Biochemist: What surface does this minibinder cover on its target, a putative Zn-dependent protease from Streptomyces?

The target sequence is: MPLTDTLARVDADLTAGRVPVARQRLRGLVSSFPNDLMLRRRLAEVYRLYGEPAEAGRWMYLERDRDTAEAAAFEATYRTAPQRMRALAWRGPESLAGTTFARE

The starting binder, 84 residues long, is: SDVNIFPVLYELKDLALDLAESEEDMFKADAIIMEKMEEARKKNIDDEDSIAKVLNSLVDDVKDLFSEESMEKIKKLVEESLNS

This is the structural model for those sequences.
Amino acid sequence: MPLTDTLARVDADLTAGRVPVARQRLRGLVSSFPNDLMLRRRLAEVYRLYGEPAEAGRWMYLERDRDTAEAAAFEATYRTAPQRMRALAWRGPESLAGTTFARE
Amino acid sequence: SDVNIFPVLYELKDLALDLAESEEDMFKADAIIMEKMEEARKKNIDDEDSIAKVLNSLVDDVKDLFSEESMEKIKKLVEESLNS
């Protein structure tokens, strides 16, 4: 399915109030296009609709325009450096995360 | 304390919503997991025994929504999160 068609479905789901459907569709898009910042920003917006600022903060944590309160919520929820590193490492393909992922 | 149930609940929601075979099942799973998140917040769940009780209750509450194969994946995530 083309990216533009899937994004139109995300918009329709959000307009209809089907937030979990839109969430999972966007997560699929981010998996398929891990370097697309626009998709990550949109996923963070969906987490804000859920009232899940820690997850919005997780997905924006490495961005210059991150929200300070969301970054603090991420750090308060993922309380150790290993937990935070693991959460940030599983945001994209293994090949982009360097050598910390298993190659099985 | 390093112990926090919310990262586990976030991962479980993502997995359960991904495994759901219909929008209806997605809505049901989402509602159940949101109830567990609300319970954890209200009770300040911060110890291993309380976390285990909430996660095991979640497994029981969603088991009828998923195939045996999908439930094995959900149970595995819970087990790994509890370090058992």

Structural biologist: It covers a mostly helical surface where arginines and glutamates lie among tyrosines. The binder's opening loop follows target residues Thr77 to Thr80. Its first helix runs past the target's Tyr78, Glu52, Arg23 and Arg27, and its second covers Pro20, Val21 and Tyr50. All structures and outcomes here are computed predictions, not experimental measurements.

Biochemist: Call the best design so far the parent. What does the binder mutation F6E do to it?

Structural biologist: Predicted binding is reduced. Phe6, in the first helix, only grazes the target's Thr77, whereas glutamate rests against it. The binder's Glu11 gains a salt bridge to target Arg86, while its Asp14 loses packing against target Arg27. That exchange doesn't clearly explain the decline.

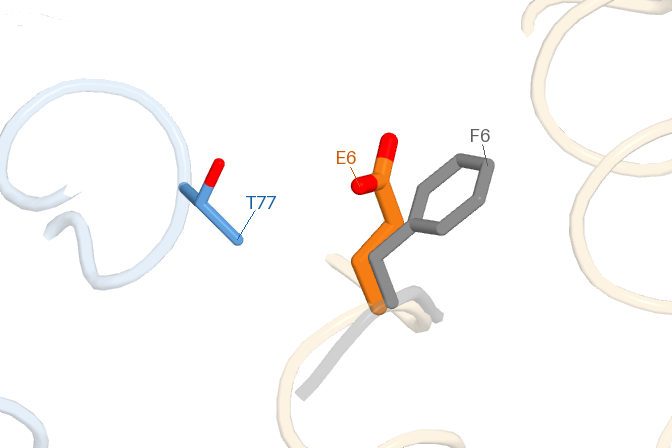
F6E beside target Thr77, with the old side chain in gray, the new one in orange and target residues in blue. Only one of the repeated predictions is pictured each time, with dashes for its possible hydrogen bonds; some don't hold up in repeat predictions, and the text doesn't count them.

Biochemist: What about F27I, in the second helix?

Structural biologist: Predicted binding is essentially unchanged, so the parent stays. Phe27 lies against the target's Arg18 and Pro20; isoleucine keeps Arg18 and trades Pro20 for Val21. Either hydrophobic side chain seems to serve, and new salt bridges elsewhere bring no net advantage.

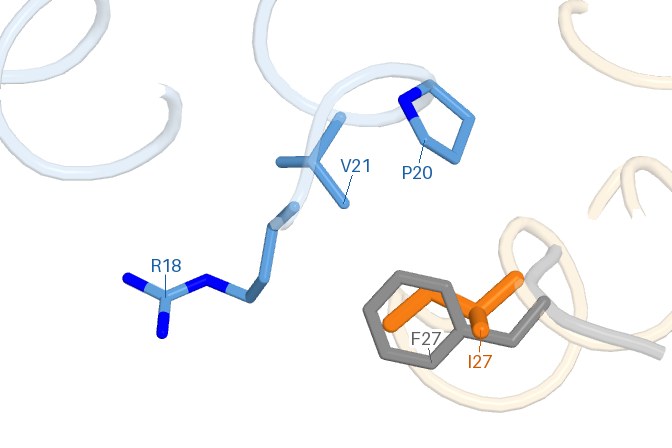
F27I with target Arg18, Pro20 and Val21.

Biochemist: How does L17Y fare?

Structural biologist: It ranks far worse. Leu17, in the first helix, fits against the target's Pro20 and Gln24. With tyrosine the binder cannot be placed reliably, so there are no new contacts to interpret. The ring may be too bulky for that space.

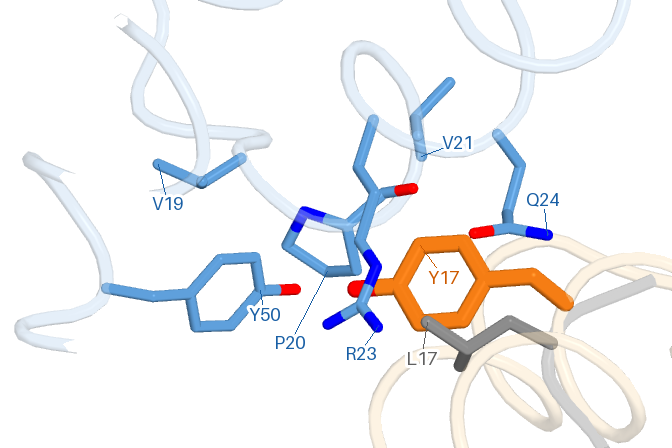
L17Y laid onto the parent's pose, near target Pro20, Arg23 and Gln24.

Biochemist: And D30E, which keeps the charge?

Structural biologist: That candidate is a much poorer predicted binder. Asp30, in the second helix, nestles against the target's Pro20 and Tyr50 and hydrogen-bonds to that tyrosine. Glutamate leaves the binding arrangement uncertain. Its extra methylene may push the carboxylate out of position, so charge alone appears insufficient.

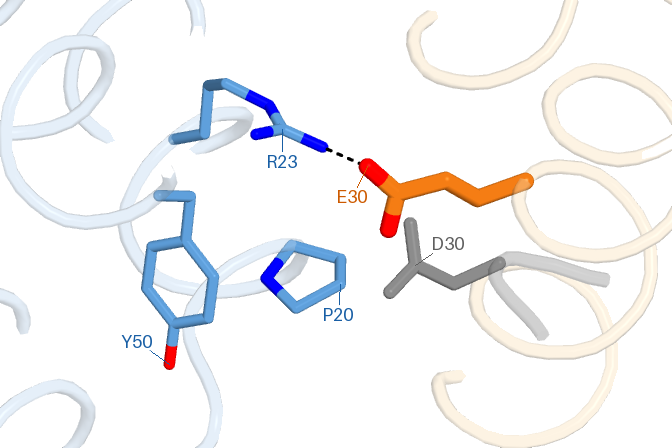
D30E with target Pro20, Arg23 and Tyr50.

Biochemist: What happens with L17F and F27D together?

Structural biologist: Predicted binding is greatly reduced, and no dependable complex emerges. Both original side chains touch the target's Pro20. A ring at position 17 could crowd that area, and aspartate at 27 removes hydrophobic cover, but their effects can't be separated.

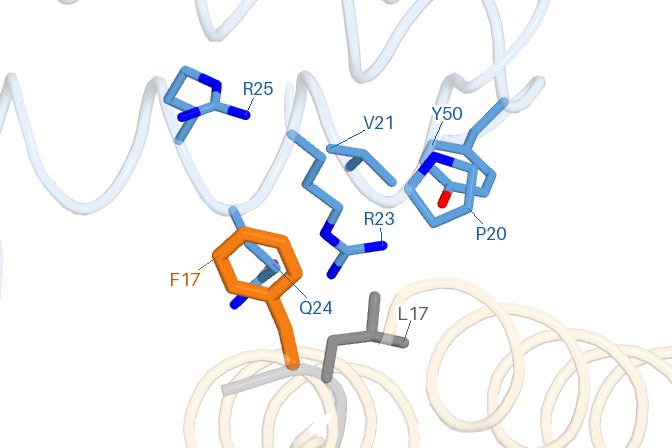
L17F laid onto the parent's pose, near target Pro20, Val21 and Gln24.

Biochemist: And P7A with F27N?

Structural biologist: This pair ranks far worse. Alanine keeps proline's contacts with the target's Thr77 and Tyr78, but the polar Asn27 loses target Arg18 and only brushes Pro20. The binder shifts, and its opening loop gives up contacts with target Arg79 and Thr80. New salt bridges elsewhere don't compensate, and either mutation could be responsible.

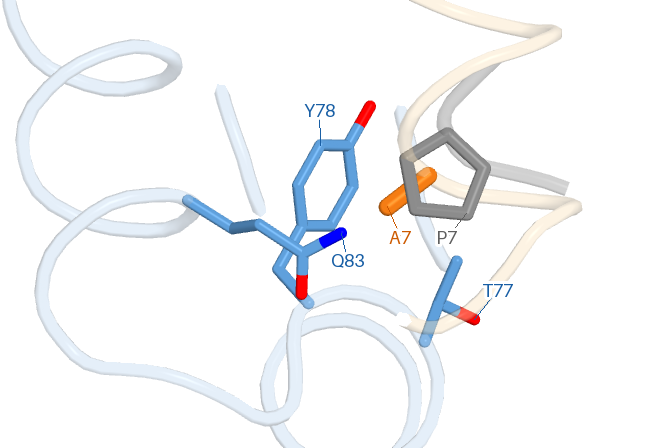
P7A with target Thr77, Tyr78 and Gln83.

Biochemist: What does D30S do?

Structural biologist: It sharply reduces predicted binding, leaving the binder's placement unresolved. Serine can form hydrogen bonds, but it is shorter than aspartate and uncharged, so it probably cannot reproduce the interaction with the target's Tyr50.

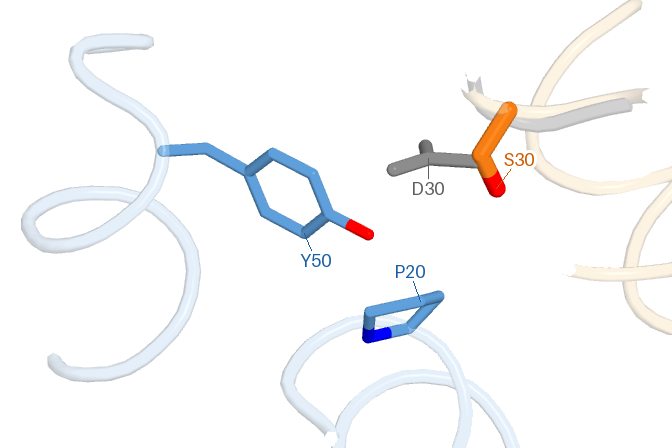
D30S laid onto the parent's pose, beside target Pro20 and Tyr50.

Biochemist: How about E23R combined with M37T?

Structural biologist: The result is a far poorer predicted binder, with no trustworthy docking. In the parent's second helix, Glu23 leans on target Val21, and Met37 hardly reaches target Glu52. An arginine might be repelled by the target's nearby Arg18 and Arg25, though the threonine could also contribute.

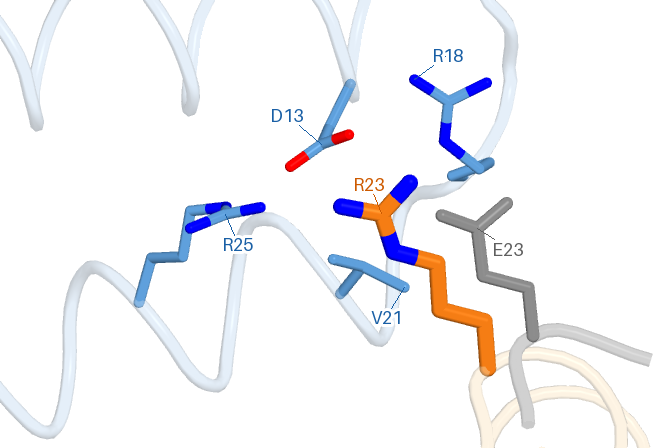
E23R with target Asp13, Arg18, Val21 and Arg25.

Biochemist: Where does D30Y rank?

Structural biologist: Far worse than the parent, and the geometry of the complex is uncertain. A large ring may not fit where aspartate meets the target's Pro20 and Tyr50. Taken with glutamate and serine, this suggests that the site needs both aspartate's length and its carboxylate.

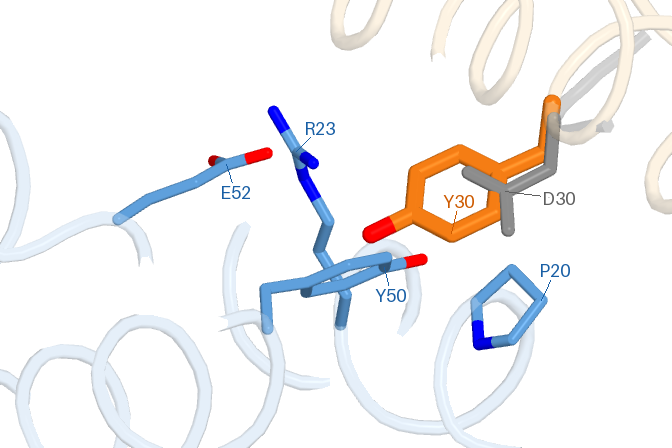
D30Y laid onto the parent's pose, near target Pro20, Arg23, Tyr50 and Glu52.

Biochemist: What comes of L17M plus M26F?

Structural biologist: Predicted binding is much reduced. The binder's Leu17 and Met26 converge on target Pro20 and Gln24 from different helices, with Met26 also touching Val21. The replacements are still hydrophobic, yet give no reliable placement. Shape may be the problem, though neither mutation can be singled out.

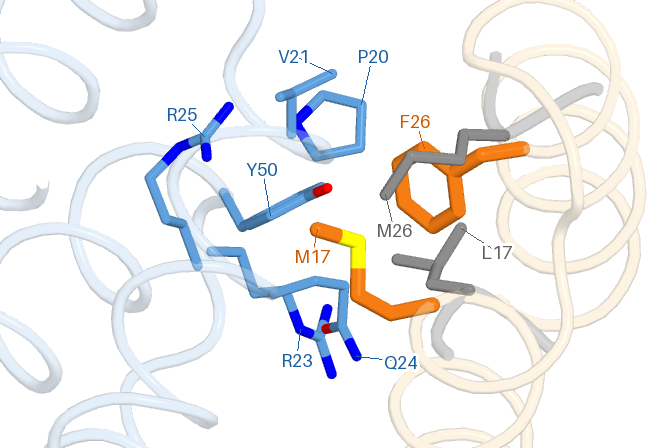
L17M and M26F laid onto the parent's pose, near target Pro20, Val21 and Gln24.

Biochemist: And P7G on its own?

Structural biologist: It ranks far worse. Proline's ring sits against the target's Thr77 and Tyr78, while glycine merely skims Thr77 and Gln83. The binder moves and picks up other contacts, but its Asp2 and Val3 lose backbone hydrogen bonds to target Gln83 and Arg79. Proline plausibly supplies both packing and the rigidity that positions this loop.

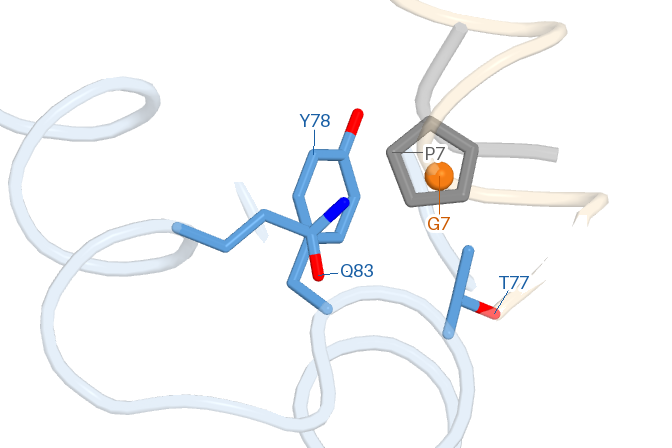
P7G with target Thr77, Tyr78 and Gln83.

Biochemist: What if F6E and F27I are combined?

Structural biologist: Predicted binding is improved, and this candidate becomes the parent. Glu6 settles against target Thr77, and Ile27 against target Arg18 and Val21. The binder's Tyr10 gains a hydrogen bond to target Glu52, and its Glu11 and Glu23 form salt bridges with target Arg86 and Arg25. Among the losses is the bridge from binder Lys13 to Glu52. Alone, F6E ranks worse and F27I is neutral, so the benefit belongs to the combination, for reasons the contacts don't settle.

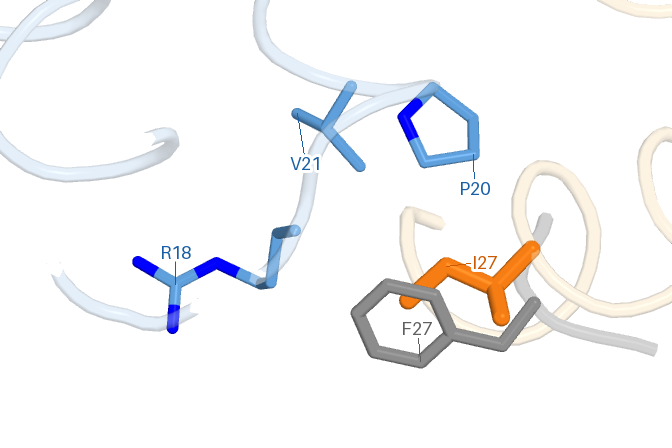
F27I with target Arg18, Pro20 and Val21.

Biochemist: From that parent, what does E6D do?

Structural biologist: It gives a poorer predicted binder, so Glu6 stays. Aspartate scarcely reaches the target's Thr77, and the salt bridge between binder Glu11 and target Arg86 disappears, although packing around target Tyr50 increases. In this background, glutamate's extra length seems useful.

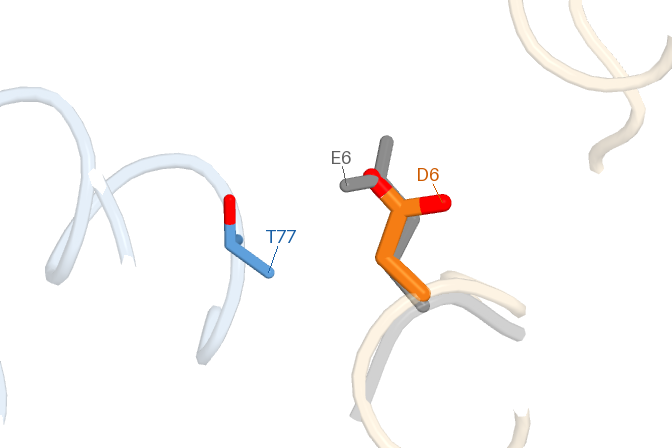
E6D beside target Thr77.

Biochemist: How does K13W compare?

Structural biologist: It ranks far better and is carried forward. In the parent, Lys13 on the first helix holds a positive charge near the target's Arg23 and no longer pairs with Glu52. Tryptophan instead lies against target Arg23, Tyr50 and Glu52. It probably helps by removing repulsion and offering a broad ring, which suits both arginine and tyrosine neighbours. The binder's Asp14 also gains a salt bridge to target Arg58.

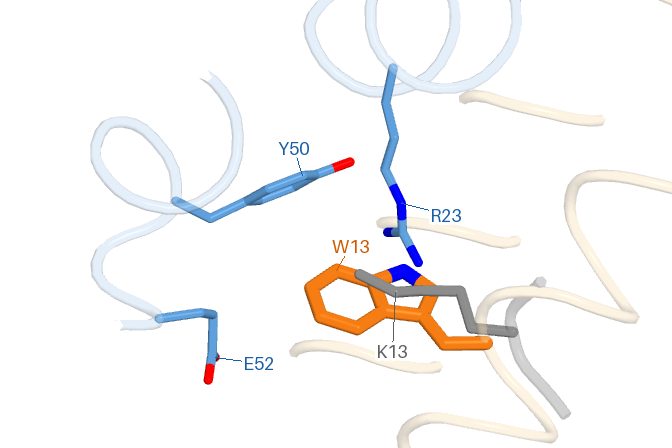
K13W with target Arg23, Tyr50 and Glu52.

Biochemist: With Trp13 in place, what about L17G?

Structural biologist: Predicted binding is improved, making this the new parent. Leucine's packing against target Arg23 and Gln24 gives way to a backbone hydrogen bond with Gln24. The binder's Trp13 now reaches target Tyr47, and its Ile27 reaches Pro20, though its Asp30 loses a salt bridge to Arg23. Glycine usually costs helix stability, but here it may let the helix approach more closely. That would fit the poor showing of tyrosine in the earlier parent.

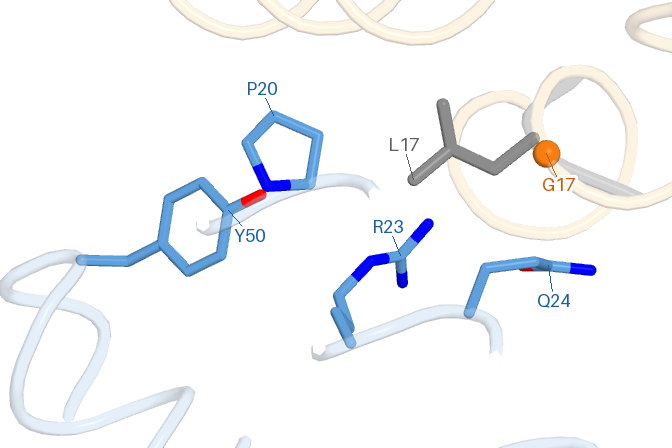
L17G with target Pro20, Arg23, Gln24 and Tyr50.

Biochemist: What is the effect of W13D?

Structural biologist: The candidate is a much poorer predicted binder, so tryptophan is kept. Aspartate forms a salt bridge with target Arg23 but gives up the ring's packing against that residue, Tyr47, Tyr50 and Glu52. The binder's Asp14 also loses its own bridge to Arg23, and Gly17 its hydrogen bond to target Gln24. Covering this patch apparently matters more than matching the arginine's charge.

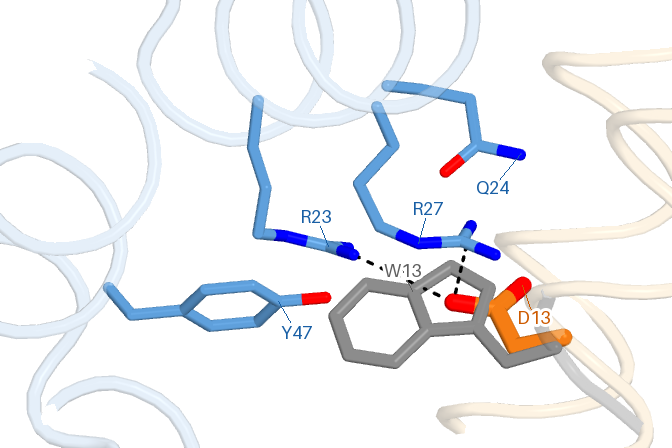
W13D with the parent laid onto the new pose, near target Arg23, Gln24, Arg27 and Tyr47.

Biochemist: And M37F?

Structural biologist: It ranks about the same, and the parent is retained. Met37 has only glancing contact with target Glu52, and phenylalanine finds no consistent partner, which suggests a peripheral position. The bridge from binder Glu11 to target Arg86 is lost without evident cost.

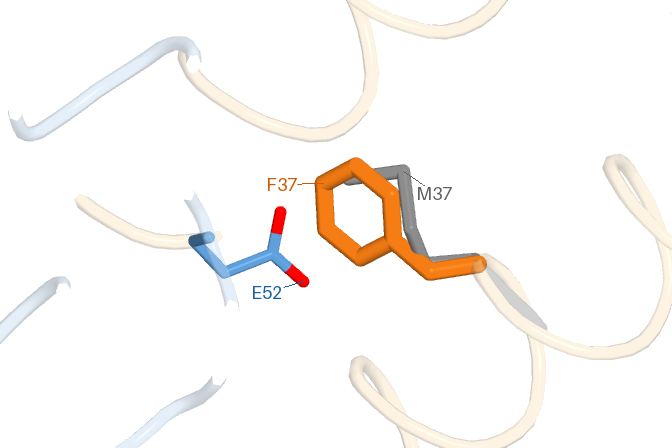
M37F near target Glu52.

Biochemist: Which design is best overall?

Structural biologist: The one carrying F6E, K13W, L17G and F27I. It ranks far better than the starting binder, and its interface is predicted with confidence.

Its sequence is: SDVNIEPVLYELWDLAGDLAESEEDMIKADAIIMEKMEEARKKNIDDEDSIAKVLNSLVDDVKDLFSEESMEKIKKLVEESLNS

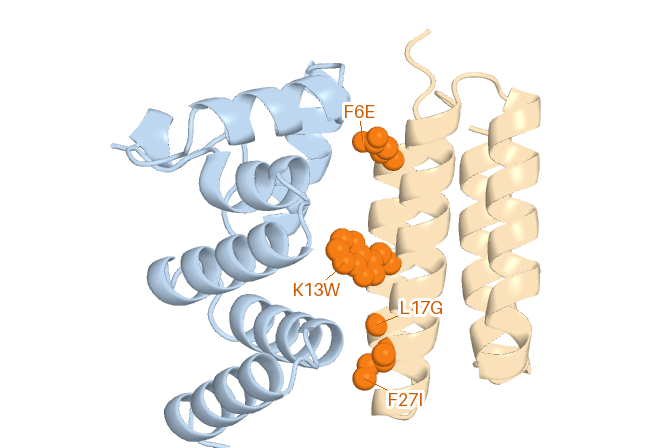
The whole final complex, with the target in pale blue, the binder in pale orange and the side chains that differ from the start as orange spheres.

Biochemist: So what does this target want from a binder?

Structural biologist: The predictions favor a large aromatic side chain at binder position 13, where tryptophan covers the target's Arg23, Tyr47, Tyr50 and Glu52, and aspartate at 30 to hydrogen-bond with Tyr50. They favor proline at 7 against target Thr77 and Tyr78 and, at least alongside Trp13, glycine at 17 next to target Gln24. Glutamate at 6 and isoleucine at 27 are favored as a pair.

Around these, the modelled binder uses Tyr10, Met26 and Met34 for packing, and the acidic Asp14, Asp18 and Glu23 to meet target arginines, though no single mutation tests those roles.

The predictions argue against replacing Asp30 with something longer, smaller or aromatic, and against tyrosine at 17, glycine at 7, or aspartate at 6 or 13. Polar residues at 27 and arginine at 23 also look unfavorable, but that evidence comes only from paired mutations. Although this surface is rich in arginine, negative charge seems to help only where the side chain also fits.